Biochemist: One arginine stands out on this target, an ADP-ribose pyrophosphatase of the NUDIX family (YjhB, from Cohaesibacter). It lies in a strand beside a glutamate, so the site offers both charges side by side. The sequences are these.
Target: MPRSRDYPTRPFLGVSAVVQSDAGILLIERGKPPLMGSWSLPGGLVETGEQLEQAIIREMREETGIQFTPHHIADLVEIIRTDKDGKTERHYVIAVFYGTSDVVDLIAGDDASTAEWVPIENLADYPLTEGTLDVVKKILNTVERSFP
Starting binder: MKIDLSFLKKYIKSDESEKALRKVIKDGKKNKGTPEGEKAFEIAVDKEYGRLFGGFNPADADEDRYEKFLEAALKDLNQ

The two are predicted to dock like this:
């Protein structure tokens, strides 16, 4: 039942998370095409009937093995691509949670070949997907300013 | 030699992407016939897919679109 996500009649809804521990920010490496070997935040699509928190908890367990406790939605990322004729080829809205984890042991799964805690100062050394570094920096800066 | 992008052209959004895809096919034709050349072609196709359609969360990667894109690249490679 493969279905293209091109030219959708409605936006797709996704979730992702910036997860912080004493060891750094949680990233996953994609283990198969497309974009094999790239690193990104854990996440995925929201399934019909699923609340956003249910979706990110499920994706986190599937991809990294952790039991994640989301704190809040820290950002919404809109991905809208138009073709040369002005038609909407792609439309995603991704709710990006922020949260922390006391559990640092990781078990990569699903489409992830590797899951790692990455110290913030090392993030730029990873082949991150487009926009990932910017979103992580934005969220961490906002959390630091909001923390009394 | 002019590279025919009959199958990839529907994915072309700019002169820059057209040039990149022509190079992928051209290099693929030069290196055809070895396991190393075939692997290099697939890596180059995946890289160009990422430039065209990559995004914030590739864990949700549209594998169906990727499979169609790779199919188109293989067809242009083999003509």
């Amino acid at each position: 039942m493969p279905r293209s996500r091109d030219y959708p009649t409605r936006p797709f809804l996704g979730v992702s998370a910036v997860v912080q521990s004493d060891a750094g920010i949680l990233l996953i490496e994609r283990g198969k095409p497309p974009l094999m070997g790239s690193w990104s935040l854990p996440g995925g699509l929201v399934e019909t009937g699923e609340q956003l928190e249910q979706a990110i908890i499920r994706e986190m367990r599937e991809e990294t093995g952790i039991q994640f406790t989301p704190h809040h939605i820290a950002d919404l990322v809109e991905i809208i691509r138009t073709d040369k004729d002005g038609k909407t080829e792609r439309h995603y809205v991704i709710a990006v949670f922020y949260g922390t984890s006391d559990v640092v042991d990781l078990i990569a799964g699903d489409d992830a070949s590797t899951a790692e805690w990455v110290p913030i100062e090392n993030l730029a050394d990873y082949p991150l997907t487009e926009g990932t570094l910017d979103v992580v920096k934005k969220i961490l800066n906002t959390v630091e300013r909001s923390f009394p | 030699m002019k590279i025919d992008l009959s199958f990839l052209k529907k994915y072309i959004k700019s002169d820059e992407s057209e040039k990149a895809l022509r190079k992928v096919i051209k290099d693929g034709k030069k290196n055809k016939g070895t396991p190393e050349g075939e692997k290099a072609f697939e890596i180059a196709v995946d890289k160009e897919y990422g430039r065209l359609f990559g995004g914030f969360n590739p864990a949700d990667a549209d594998e169906d679109r990727y499979e169609k894109f790779l199919e188109a690249a293989l067809k242009d490679l083999n003509q």

Structural biologist: That arginine is the target's R90, next to E89. In the starting design, the binder's D62 forms a salt bridge with R90, while its K13 and R65 pair with E89. Nearby, the binder's F56 sits among greasy target residues such as V77 and I94. Bear in mind that the structures and the changes in binding are all computed; none of this has been measured.

Biochemist: Take Y49F with D62T. Y49, in helix 2, rests on the target's P34, and D62 is the loop acid facing R90. Affinity-enhancing, reducing or neutral?

Structural biologist: Affinity-reducing, by prediction. The model finds no binding position it trusts, so new contacts can't be read. Threonine has no charge to offer R90, which may be part of it, but the two replacements aren't separated. The starting design stays the reference.

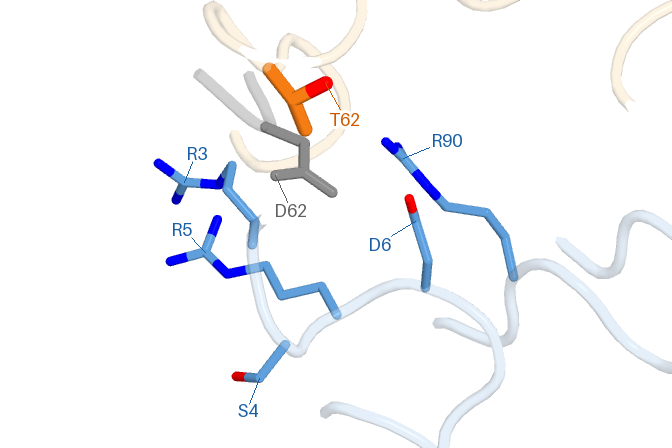
Close-up of D62T, with the old side chain gray, the new one orange and the target's R3, S4, R5, D6 and R90 blue. Only one of the repeated predictions is pictured each time, with dashes for its possible hydrogen bonds; only those that persist from model to model count as bonds in the text.

Biochemist: Next, A59M in the loop plus R65K in helix 3. Weaker than the reference, or stronger?

Structural biologist: Probably neither; the prediction is roughly equal. M59 reaches G14, G44, L45, Y92 and I94, where A59 had no lasting contact, and its backbone hydrogen-bonds to R5. K65 keeps the salt bridges to D6 and E89. The contacts don't explain why the added packing brings no predicted gain. The reference stands.

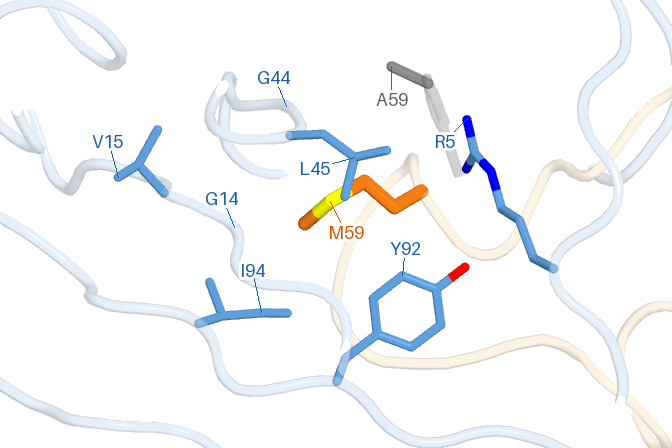
A59M close up, with the target's R5, G14, V15, G44, L45, Y92 and I94.

Biochemist: Quick question: does D46G make the design bind better? D46 is in helix 2, against P34.

Structural biologist: No, it is predicted to bind worse. The side chain of D46 hydrogen-bonds to the backbone of the target's L35 and M36. Glycine has no side chain to do that, a likely reason for the loss, though the model gives no reliable pose to check. The reference is unchanged.

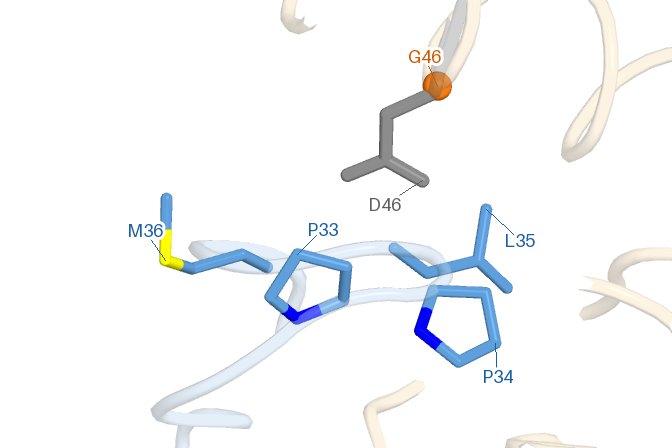
D46G close up, with the target's P33, P34, L35 and M36.

Biochemist: For D46W, at the same position, which way does binding move?

Structural biologist: Downward, the model predicts. Again there is no trustworthy pose. Tryptophan swaps a small acid for a large, uncharged ring, which probably suits this spot poorly. The reference holds.

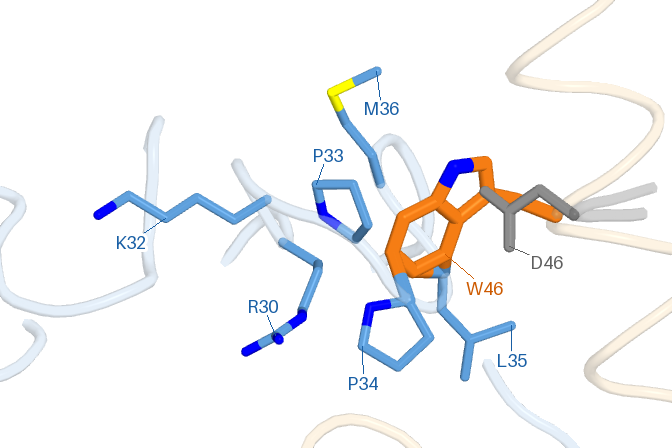
D46W close up, with the target's R30, K32, P33, P34, L35 and M36.

Biochemist: Now R65K by itself. How would you categorise it?

Structural biologist: Affinity-neutral, as predicted. K65 still pairs with D6 and E89 and still sits near the like-charged R90; only the packing on R90 goes. Keeping the positive charge probably keeps the balance. The reference doesn't change.

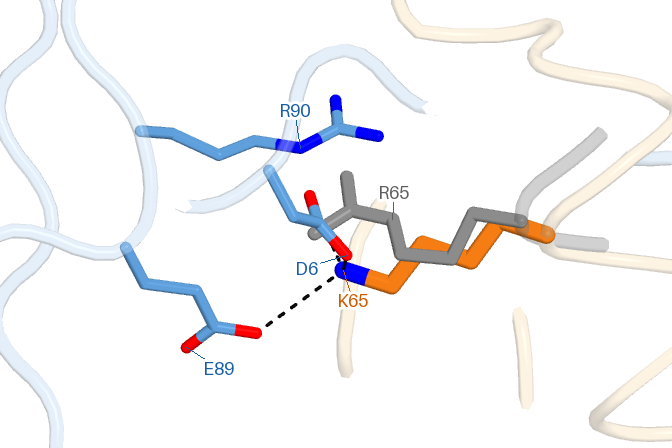
R65K close up, with the target's D6, E89 and R90.

Biochemist: N57S is a loop replacement, next to F56. Would that variant bind weaker or stronger?

Structural biologist: Stronger, most likely, and by a large predicted margin. N57 only grazes the target around S16, S40, L41 and I94, and S57 does much the same, so its own contacts don't explain the gain. Around it, F53 gains a backbone hydrogen bond to R90 and P58 settles on I28, while F56 gives up L41 and V96. Perhaps the smaller side chain lets the loop sit better. N57S is carried forward as the new reference.

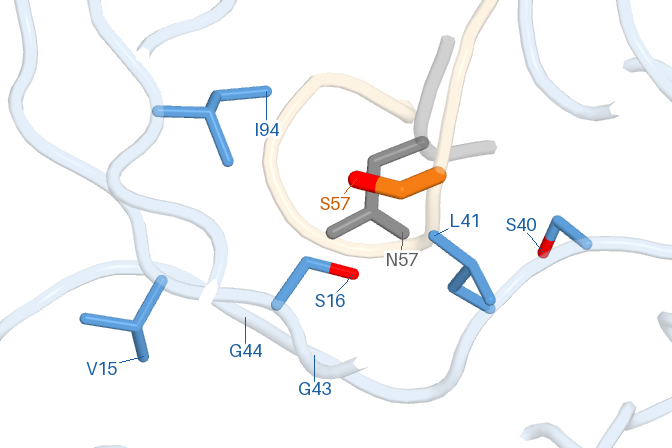
N57S close up, with the target's V15, S16, S40, L41, G43, G44 and I94.

Biochemist: On that reference, D46V comes with E63A. E63, at the start of helix 3, pairs with the target's R30 and K32. Does binding improve?

Structural biologist: No, it is predicted to be far worse, with no dependable pose. Both replacements swap an acid for an uncharged side chain, so the hydrogen bonds to L35 and M36 and the salt bridges to R30 and K32 have nothing to form them. That probably matters, but the shares can't be divided. The reference stays.

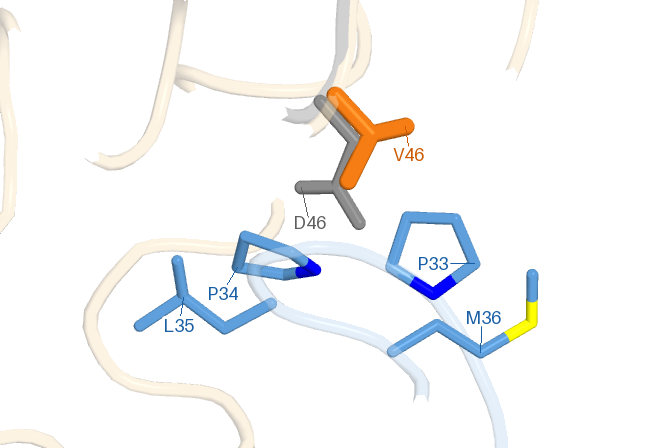
D46V close up, with the target's P33, P34, L35 and M36.

Biochemist: Then K26E with R65L. K26 is in helix 1, with no lasting target contact; R65 holds salt bridges to D6 and E89. Which direction?

Structural biologist: Upward, with a large predicted improvement. L65 loses both salt bridges but rests on D6 and R90. Meanwhile K13 gains a hydrogen bond to the backbone of T82, and F53 packs on E89 and R90. One possible reason is that leucine removes a positive charge from R90's neighborhood, which lysine would not. Still, K26E came along, so neither can claim the gain. Both are carried forward.

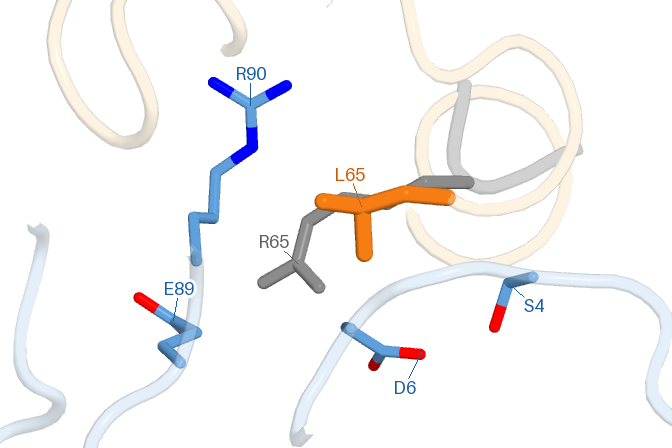
R65L close up, with the target's S4, D6, E89 and R90.

Biochemist: F53H and E63I together: F53 lies against E89 and R90, and E63 still faces R30 and K32. Category?

Structural biologist: Affinity-reducing, and strongly so in the prediction. H53 keeps the backbone hydrogen bond to R90 but not the packing. I63 can't form salt bridges and ends up merely near R5 and P34. The whole pose shifts, and K13 loses its salt bridge with E89. The lost charge at 63 may contribute, but the pair isn't separated. The reference remains.

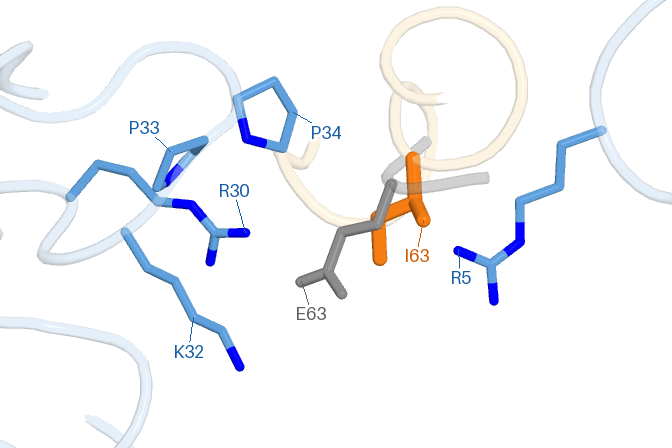
E63I close up, with the target's R5, R30, K32, P33 and P34.

Biochemist: F56I with E67Q, then. F56 packs on V77, I79, G131 and V135; E67, in helix 3, has no steady contact. Weaker or stronger?

Structural biologist: Weaker, most likely, and by a lot. I56 still touches V77 and G131 and picks up L41 and I94, but it loses I79, V135 and the backbone hydrogen bond to T129. Isoleucine is smaller and not aromatic, so it probably fills this greasy patch less well. E67Q shows no contact of its own, though it isn't ruled out. No change of reference.

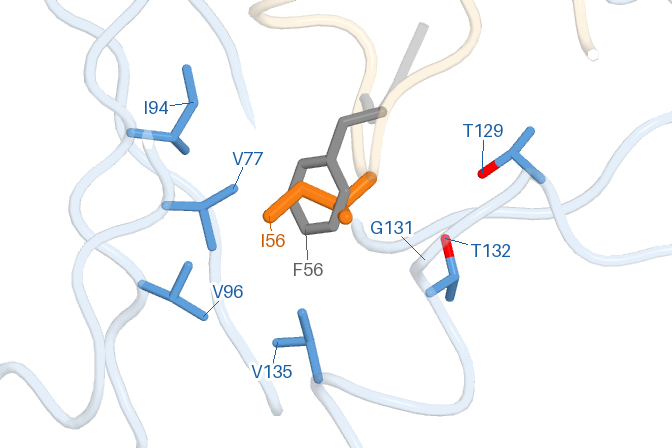
F56I close up, with the target's V77, I94, V96, T129, G131, T132 and V135.

Biochemist: Quick question on A59F plus D60S: any better? A59 sits on G44 and I94, and D60 now has the salt bridge with R90.

Structural biologist: No, the prediction is far worse. F59 packs more widely, on G14, G44, L45, Y92 and I94, but loses its backbone hydrogen bond to R5. S60 drops the R90 salt bridge and the packing on I79, Y92 and I94. Losing the acid's charge is a plausible cause, though the larger ring at 59 can't be excluded. The reference is kept.

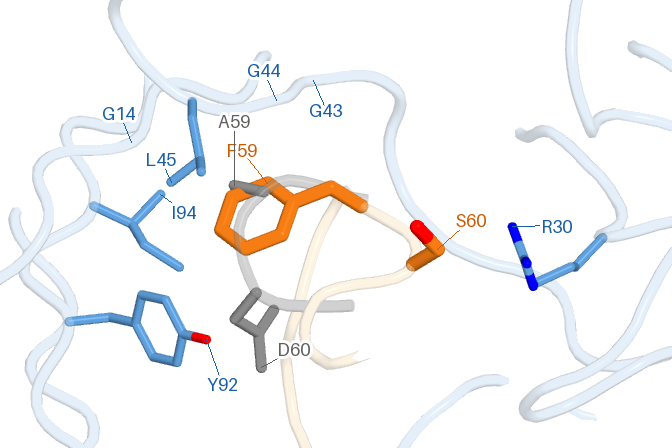
A59F and D60S close up, with the target's G14, R30, G43, G44, L45, Y92 and I94.

Biochemist: P58K with E63I: P58 packs on I28 and G43. Which way does binding go?

Structural biologist: Downward, by prediction. K58 forms salt bridges with the target's own E59, E63 and D110, but leaves I28 and G43. The binder's I63 gives up R30 and K32. The new charge pairs apparently don't make up for what is lost, though the two effects can't be told apart. The reference stays put.

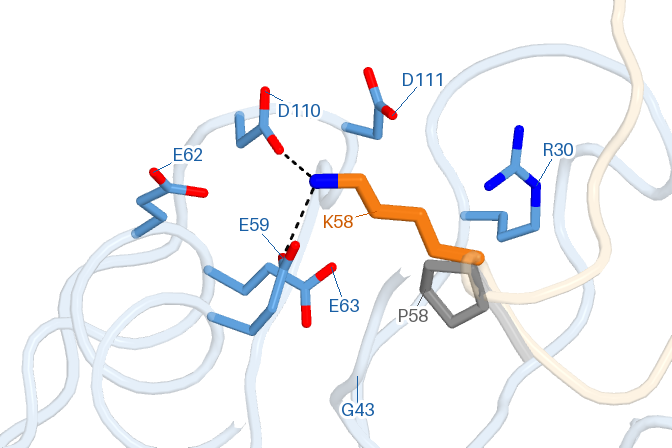
P58K close up, with the target's R30, G43, E59, E62, E63, D110 and D111.

Biochemist: D46N is a gentler replacement, and it comes with E67D. Category?

Structural biologist: Affinity-reducing, with a large predicted drop. N46 keeps a hydrogen bond to the backbone of L35 but loses the one to M36 and the packing on P33 and P34. D60 also loses its salt bridge with R90. Asparagine is nearly the same size but uncharged, so charge may matter here; E67D, without contacts, remains a small doubt. The reference is as before.

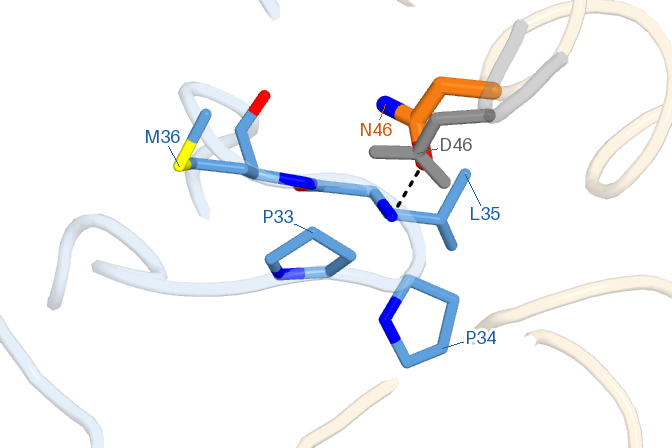
D46N close up, with the target's P33, P34, L35 and M36.

Biochemist: Would A40E, in helix 2, bind weaker or stronger?

Structural biologist: Probably neither; about equal in the prediction. Neither side chain has a steady contact with the target, which likely explains it. The reference carries on.

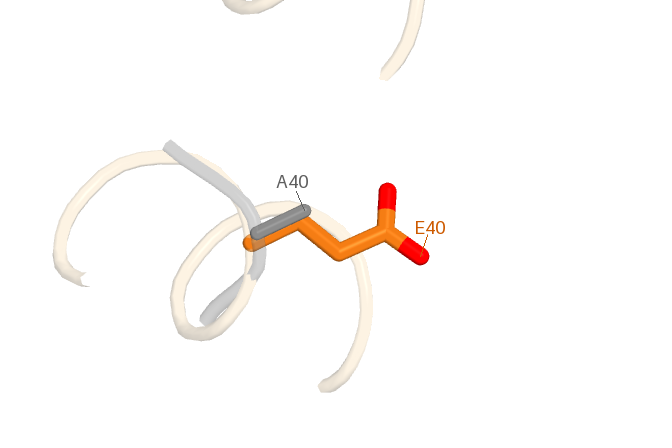
A40E close up, with no target residue near enough to be drawn.

Biochemist: Does D60I, on its own, make the design bind better?

Structural biologist: No, it is predicted to bind far worse. I60 keeps the packing on I79 and Y92 and the backbone hydrogen bond to R90, but loses the salt bridge. With so much else retained, the missing negative charge is the likeliest reason, although neighbors shift too: P58 leaves I28 and A59 leaves I94. The reference stands.

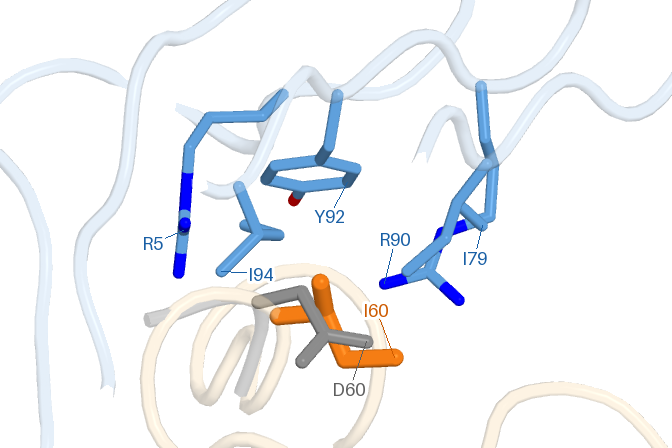
D60I close up, with the target's R5, I79, R90, Y92 and I94.

Biochemist: A59E with K68T: K68, in helix 3, pairs with D6 and hydrogen-bonds to S4. Direction?

Structural biologist: Downward, and steeply, in the prediction. E59 packs on R30 but comes near the target's E63, also negative. T68 can't replace the salt bridge to D6. Both changes look unfavorable on charge, but they weren't tested apart. The reference is unchanged.

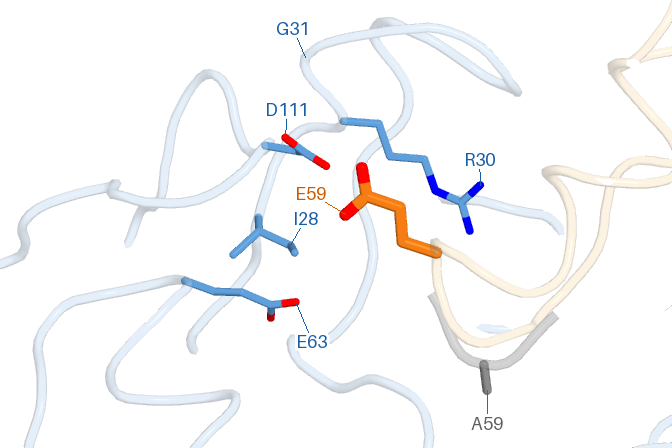
A59E close up, with the target's I28, R30, G31, E63 and D111.

Biochemist: And L74K, further along helix 3?

Structural biologist: Affinity-neutral, by prediction. Position 74 has no steady target contact before or after, so there is probably little there to change. The reference stays.

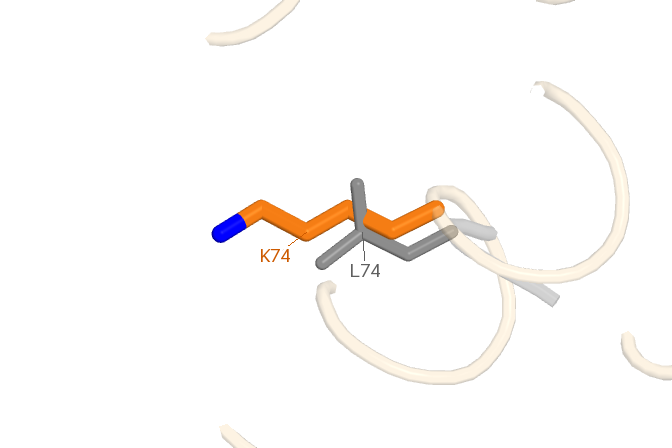
L74K close up, with no target residue near enough to be drawn.

Biochemist: So which design ends up best?

Structural biologist: The one carrying N57S, K26E and R65L, predicted to bind far better than the start.
Final binder: MKIDLSFLKKYIKSDESEKALRKVIEDGKKNKGTPEGEKAFEIAVDKEYGRLFGGFSPADADEDLYEKFLEAALKDLNQ

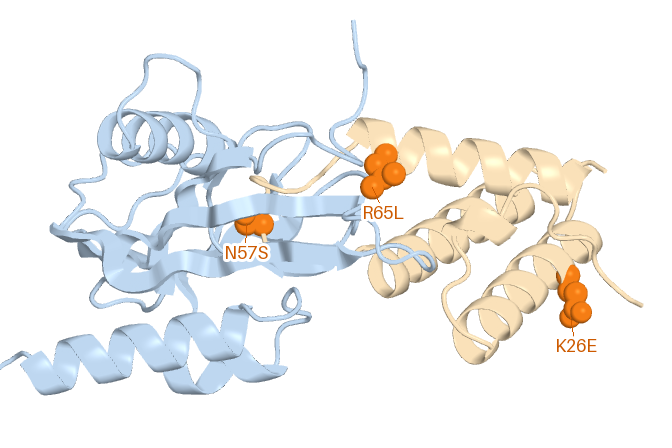
The whole final complex, target pale blue and binder pale orange, with the side chains that differ from the start as orange spheres.

Biochemist: What does this target want from a binder, then?

Structural biologist: The predictions favor acids at two positions above all. D46 meets the backbone of L35 and M36, and glycine or tryptophan alone weakens predicted binding there; valine and asparagine, each in a pair, fare no better. D60 meets R90, and isoleucine alone is costly. An acid at 63, facing R30 and K32, also looks valuable, though it was only ever replaced alongside something else.

Biochemist: And the uncharged positions?

Structural biologist: The predictions favor keeping the aromatic rings at 53 and 56 and the proline at 58, with the same caution about pairs. Serine suits 57. At 65, lysine matches arginine, and leucine arrived with a large gain shared with K26E. At 59, methionine is tolerated, while phenylalanine and glutamate appear only in losing pairs. A positive charge at 68, near D6, seems worth keeping. Avoid trading the acids that face R30, K32 and R90 for greasy side chains, and don't expect much from positions such as 40 and 74, which don't touch the target.